The target is the N-terminal cleavage protein of an unclassified Staphylococcus, or possibly one domain of it: MNLQIVNEEYEIKHFITKLNYFKSKAISSNRSIALVFTNNSNIIRVVEEKGNKYKFNIPHGKIVNIAKIKTLNFNKDGNINHFGSIIIAMNQHTYKIILHIEKGRIRYVQI

The starting nanobody, numbered sequentially along its chain, is: QVQLVESGGGLVQAGGSLRLSCAASGSISSVRSMGWYRQAPGKQRELVAAIYSRGLILYADSVKGRFTLSRDNAKNTVYLQMNSLKPEDTAVYYCNVISARGYWGQGTQVTVSS

In silico complex, binder last:
Amino acid sequence: MNLQIVNEEYEIKHFITKLNYFKSKAISSNRSIALVFTNNSNIIRVVEEKGNKYKFNIPHGKIVNIAKIKTLNFNKDGNINHFGSIIIAMNQHTYKIILHIEKGRIRYVQI
Amino acid sequence: QVQLVESGGGLVQAGGSLRLSCAASGSISSVRSMGWYRQAPGKQRELVAAIYSRGLILYADSVKGRFTLSRDNAKNTVYLQMNSLKPEDTAVYYCNVISARGYWGQGTQVTVSS
Repeated sequence: MNLQIVNEEYEIKHFITKLNYFKSKAISSNRSIALVFTNNSNIIRVVEEKGNKYKFNIPHGKIVNIAKIKTLNFNKDGNINHFGSIIIAMNQHTYKIILHIEKGRIRYVQI
Repeated sequence: QVQLVESGGGLVQAGGSLRLSCAASGSISSVRSMGWYRQAPGKQRELVAAIYSRGLILYADSVKGRFTLSRDNAKNTVYLQMNSLKPEDTAVYYCNVISARGYWGQGTQVTVSS
């Protein structure tokens, strides 16, 4: 087992846990939450309805989307906009985070 | 250290074609995700085409249908075929491993005249 690879998947799973947290928070607060992904960054900006703004990061990761900026919005029902996926490069491997619009499920695949 | 050498840039008229090459030391291109990036003056570097280690290929919307990325594992080389070139494609083009810890080479200049 490659310890570095194990750490990468842990970070990706943790990131997905954070995404599910924001989905749940949007539902429980009855307010939308937007996550702003900037290309070549590991920092995600969070914009909550009613003005709360903050940041978190993906340790040892980098957003490698083709577009410069991509926004994921969780509405008050927990549904998302037409986001599709986000691609995260870790040190050794690259992962695609897939957000299904109909079911709101979030999963990943190593690409 | 991964050593990547870009080549194939040049001056071409709008509507023309160029083929860029990215030669990697060792067998890195077959096991790593590789990307072509470009940077126009005063702009940030952007990923325009990517081939991921498991074979997925993605393009930026601005180049989709005009650029084709391919990999020759025997030569440890990634190619970017650029067709129907436009003046807005003018930039320095770089190849790199797609990773959280990447290094940039000199790039290869592509200039598309009107």

All structures and binding effects here are computed estimates that only experiments could confirm.

We begin with S99→R in the binder's CDR3, where serine hydrogen-bonds to the target's K62 and the backbone of N91. This variant is predicted to associate far less readily than the starting design, which remains our template. No reliable pose emerges, perhaps because arginine is too long for this spot.

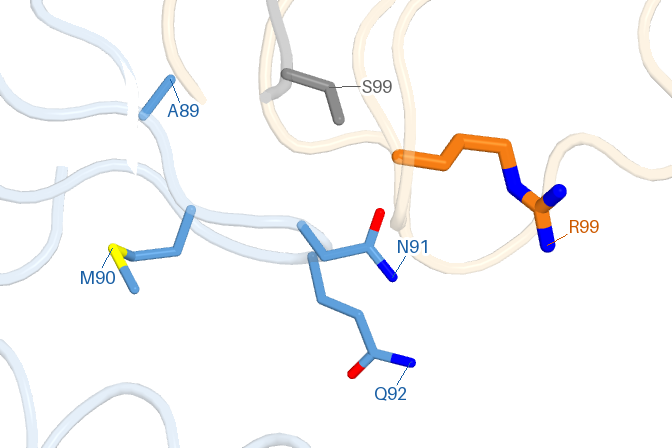
S99→R, laid onto the earlier pose near the target's M90 and N91, with the old side chain gray, the new one orange and target residues blue. These views use one predicted model apiece and draw its polar contacts as dashes; the discussion ignores those that don't recur across predictions.

Next come S33→N in CDR1 and I98→N in CDR3. The serine grazes the target's T94 and I111, and the isoleucine packs against its V64. The predicted outcome for engagement is a large loss, with no dependable pose. A polar amide may suit valine poorly, though either mutation could be responsible.

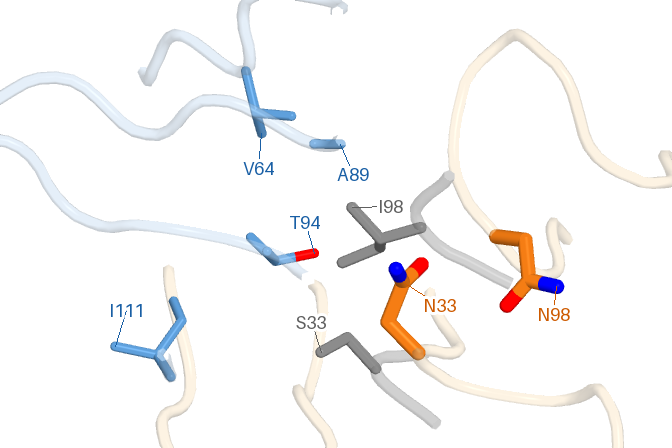
S33→N and I98→N near the target's V64, T94 and I111.

Now we pair R54→Q with S99→N. In CDR2, R54 packs against the target's Q110 and I111 and hydrogen-bonds to both backbones, while S99 bonds to K62 and N91. In the model, the pair appears to impair binding severely. The binding mode is uncertain, so we cannot say which contacts fail.

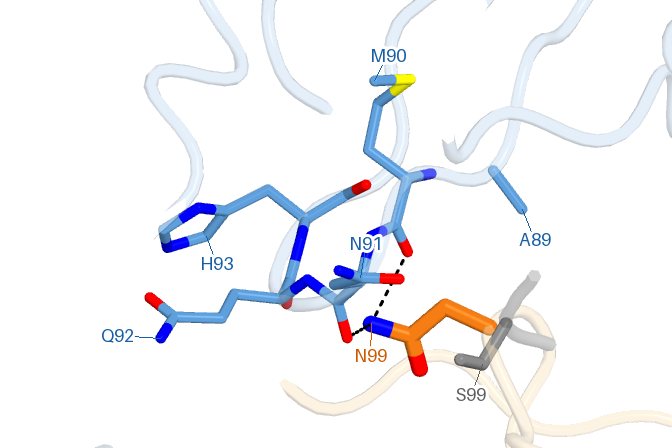
S99→N beside the target's M90, N91 and Q92.

Take Y52→N with I98→M. The CDR2 tyrosine lies against the target's I87, T94 and I111, and I98 against V64. We expect a much looser binder, and no convincing pose is found. Losing the ring may leave a largely hydrophobic patch uncovered, although methionine could also fit badly.

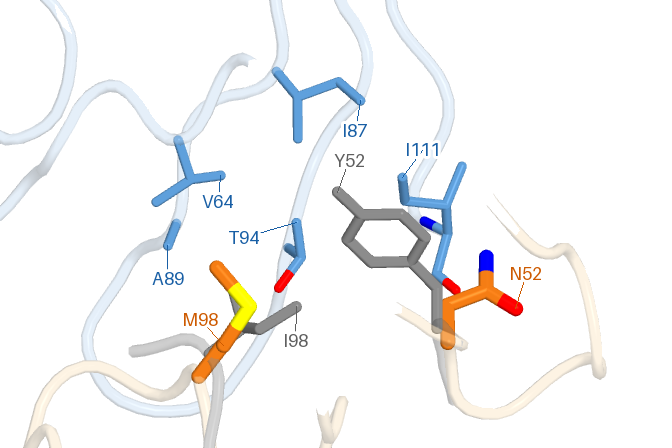
Y52→N and I98→M, laid onto the earlier pose near the target's V64, I87 and I111.

Y52→F alone removes just the hydroxyl from that ring on the target's I87, T94 and I111. The variant is predicted to associate more readily and becomes the template. Phenylalanine keeps all three contacts, though the binder's S99 loses its bond to N91. The patch probably prefers a purely nonpolar ring.

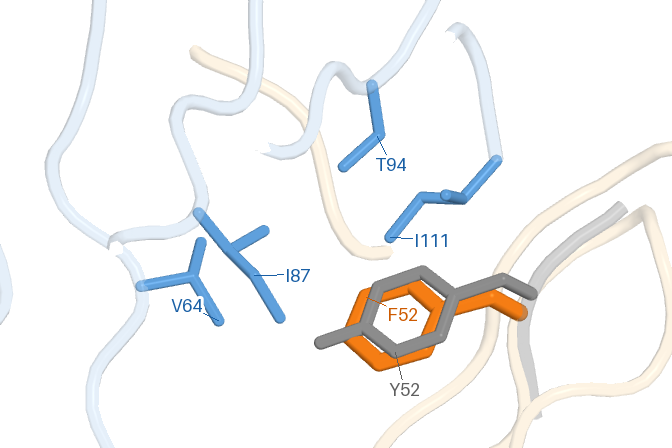
Y52→F among the target's V64, I87, T94 and I111.

In CDR3 we try A100→L with R101→N. Alanine packs against the target's G61 and M90, sharing a backbone hydrogen bond with M90, and arginine rests on N91. The computed outcome is a loss. Leucine instead touches H60, K62 and N91, while asparagine finds no stable partner. The loop may be shifting to accommodate leucine.

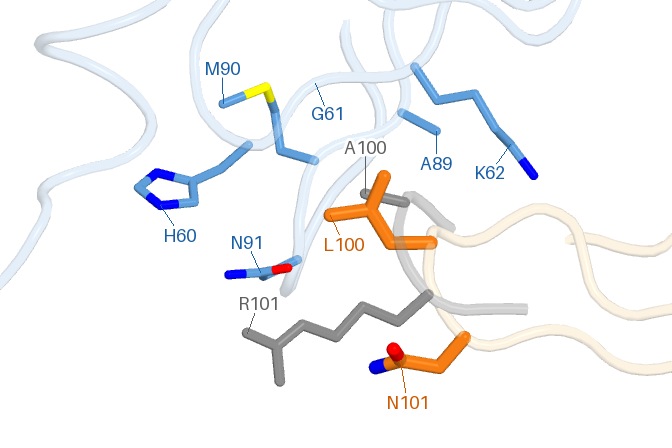
A100→L and R101→N near the target's H60, K62 and N91.

The next variant combines L56→D and A100→V. In CDR2, L56 only brushes the target's I111, while A100 sits on G61 and M90. This appears to impair predicted binding. Aspartate still only brushes I111, and valine keeps G61 alone. The binder's A60 gains contact with the target's I66, but R54 loses its backbone bond to I111. Valine's branching may crowd the site.

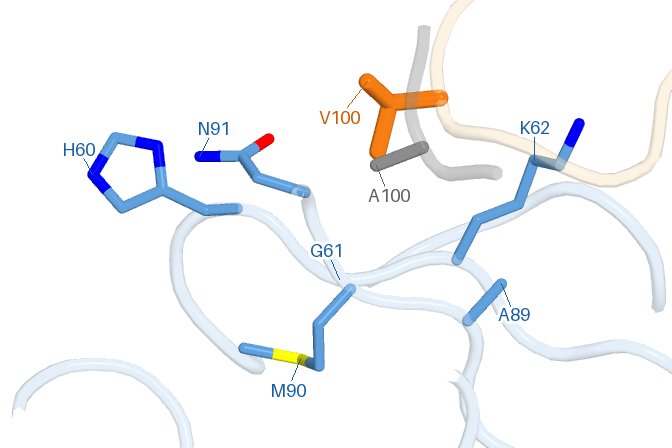
A100→V near the target's G61 and M90.

Consider S99→G with R101→I. The serine's backbone bonds to the target's K62, and the arginine packs on N91. We predict a looser binder. Both new residues barely reach the target. The binder's A100 takes over the K62 bond but loses G61 and its M90 bond, and R54 loses its backbone bond to I111. Glycine's flexibility may let the loop rearrange.

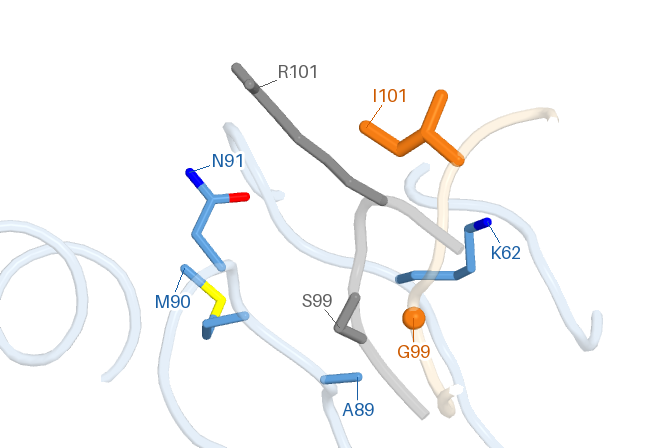
S99→G and R101→I near the target's K62, A89 and N91.

Back in CDR2, R54→N and L56→Y replace the arginine holding the target's Q110 and I111 and the leucine skimming I111. The modelled variant associates less readily. Asparagine packs only on I111, without either hydrogen bond, tyrosine grazes I87, and the binder's I98 leaves V64. Asparagine is plausibly too short to span both target residues.

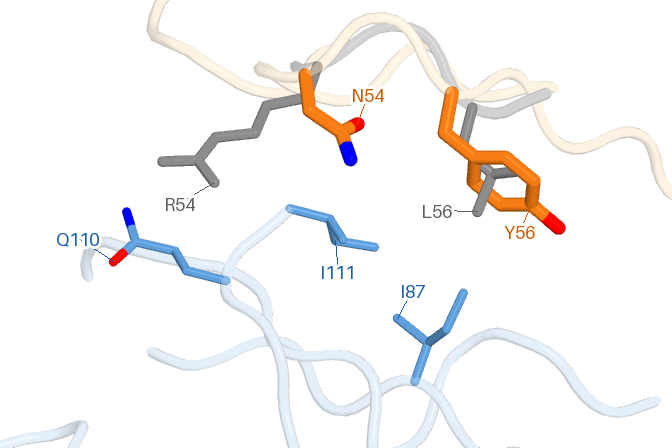
R54→N and L56→Y near the target's I87, Q110 and I111.

R54→W with I98→Y changes the residue on the target's Q110 and I111 and the one on V64. The predicted outcome is a large loss. No trustworthy pose results, and either bulky ring might obstruct docking.

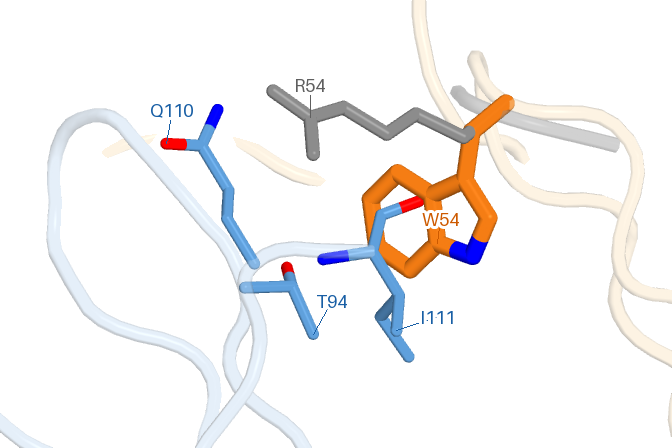
R54→W, laid onto the earlier pose beside the target's Q110 and I111.

With S33→H and R54→N, we alter a light touch on the target's T94 and the grip on Q110 and I111. Modelled binding appears badly impaired, with no settled pose. Asparagine still allowed a pose alongside Y56, so histidine may add crowding near T94.

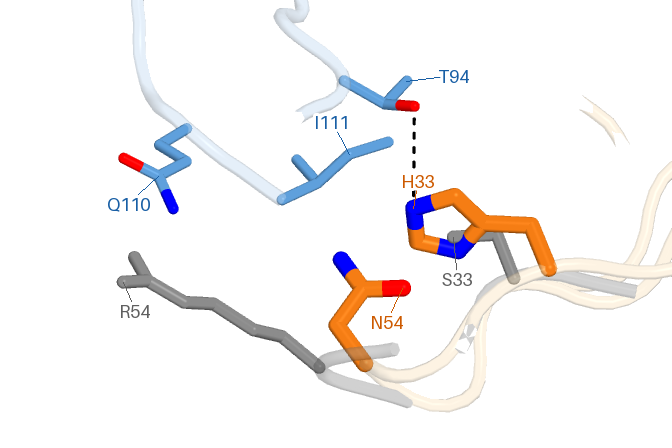
S33→H and R54→N near the target's T94, Q110 and I111.

I98→S changes only the side chain against the target's V64. It is predicted to make a far looser binder, with no reliable pose. This isolates position 98. Since variants carrying asparagine, methionine or tyrosine here also fare badly, isoleucine's branched, nonpolar shape probably matters.

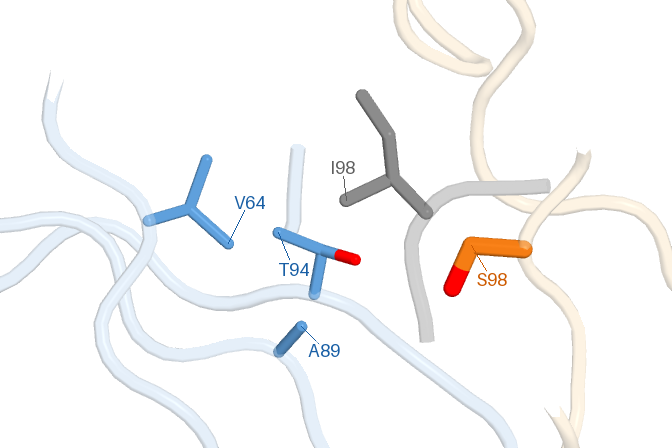
I98→S, laid onto the earlier pose near the target's V64 and A89.

Now take R54→K, at the target's Q110 and I111, with A100→P, at its G61 and M90. The variant is predicted to associate more readily, and both mutations enter the template. Lysine keeps the packing and the I111 backbone bond, but not the Q110 bond. Proline cannot donate a backbone hydrogen bond, yet it packs against H60, G61, A89, M90 and N91, while the binder's R101 leaves N91. A snug, rigid ring may explain the gain, though lysine could contribute.

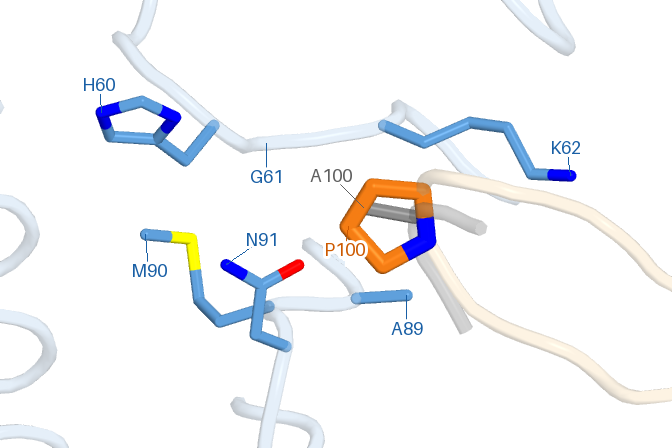
A100→P among the target's H60, G61, A89, M90 and N91.

K54→G and P100→A replace the lysine on the target's Q110 and I111 and the proline in that pocket. The computed outcome is a large loss. Glycine keeps only the backbone bond, and alanine returns to G61 and M90. The binder's S53 gains a bond to I111, but L56 loses its packing there. Reduced packing at both sites is the likely cost.

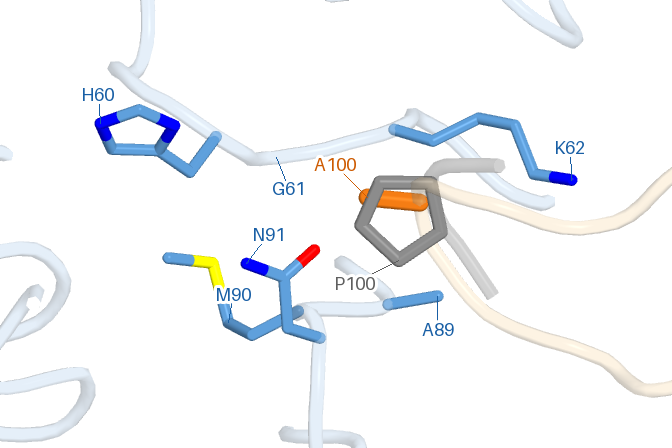
P100→A near the target's G61 and M90.

S53→Q and L56→M both lie in CDR2, where serine shares a backbone bond with the target's I111 and leucine now packs against it. The pair appears to improve predicted binding and is carried forward. Glutamine bonds instead to the backbones of Q92 and T94, methionine stays on I111, and the binder's S33 gains a bond to T94. Glutamine's reach may help, though neither mutation is tested alone.

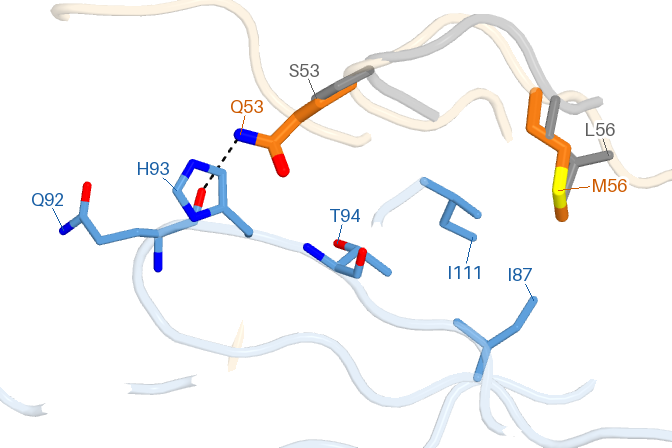
S53→Q and L56→M near the target's Q92, T94 and I111.

Then K54→N and P100→I revisit the lysine on the target's Q110 and I111 and the proline between G61 and M90. We expect a much looser binder. Asparagine holds I111 but misses Q110, and isoleucine touches only H60 and N91. The binder's Q53 also loses its Q92 bond, and Q44 its packing on the target's K68. Isoleucine probably cannot settle in as proline does.

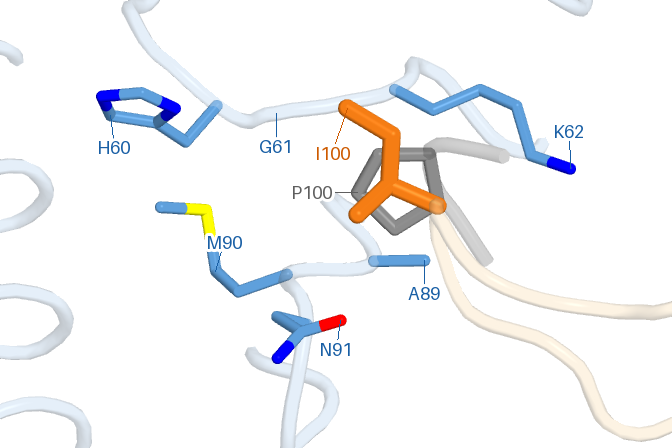
P100→I near the target's H60, G61 and N91.

The best design carries Y52→F, S53→Q, R54→K, L56→M and A100→P. It is predicted to bind far better than the start, with a confidently modelled interface: QVQLVESGGGLVQAGGSLRLSCAASGSISSVRSMGWYRQAPGKQRELVAAIFQKGMILYADSVKGRFTLSRDNAKNTVYLQMNSLKPEDTAVYYCNVISPRGYWGQGTQVTVSS

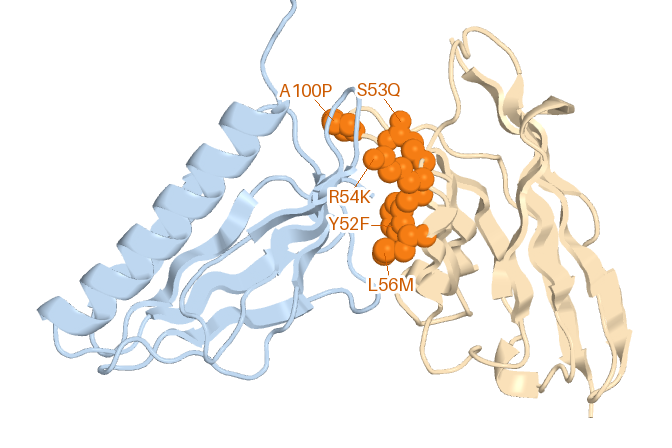
The final complex, with the target pale blue, the binder pale orange and side chains that differ from the start as orange spheres.

So what does this target want? The predictions favor nonpolar cover for its V64, I87 and I111, supplied by the binder's F52, I98 and M56. They favor a long, slender, basic residue at 54 across the target's Q110 and I111, and compact proline at 100 against H60, G61 and A89 through N91. Around this core, the binder's Q53 and small S33 and S99 provide hydrogen bonds. Its L47, L58 and A60 cover the target's I66, and its Y37 and Q44 bond to N40 and K68, though these positions go untested.

The predictions discourage replacing I98 or S99, enlarging S33, putting short or aromatic residues at 54, and placing branched side chains at 100. Much of that evidence comes from paired mutations, so the firmest lessons are phenylalanine at 52, no serine at 98 and no arginine at 99.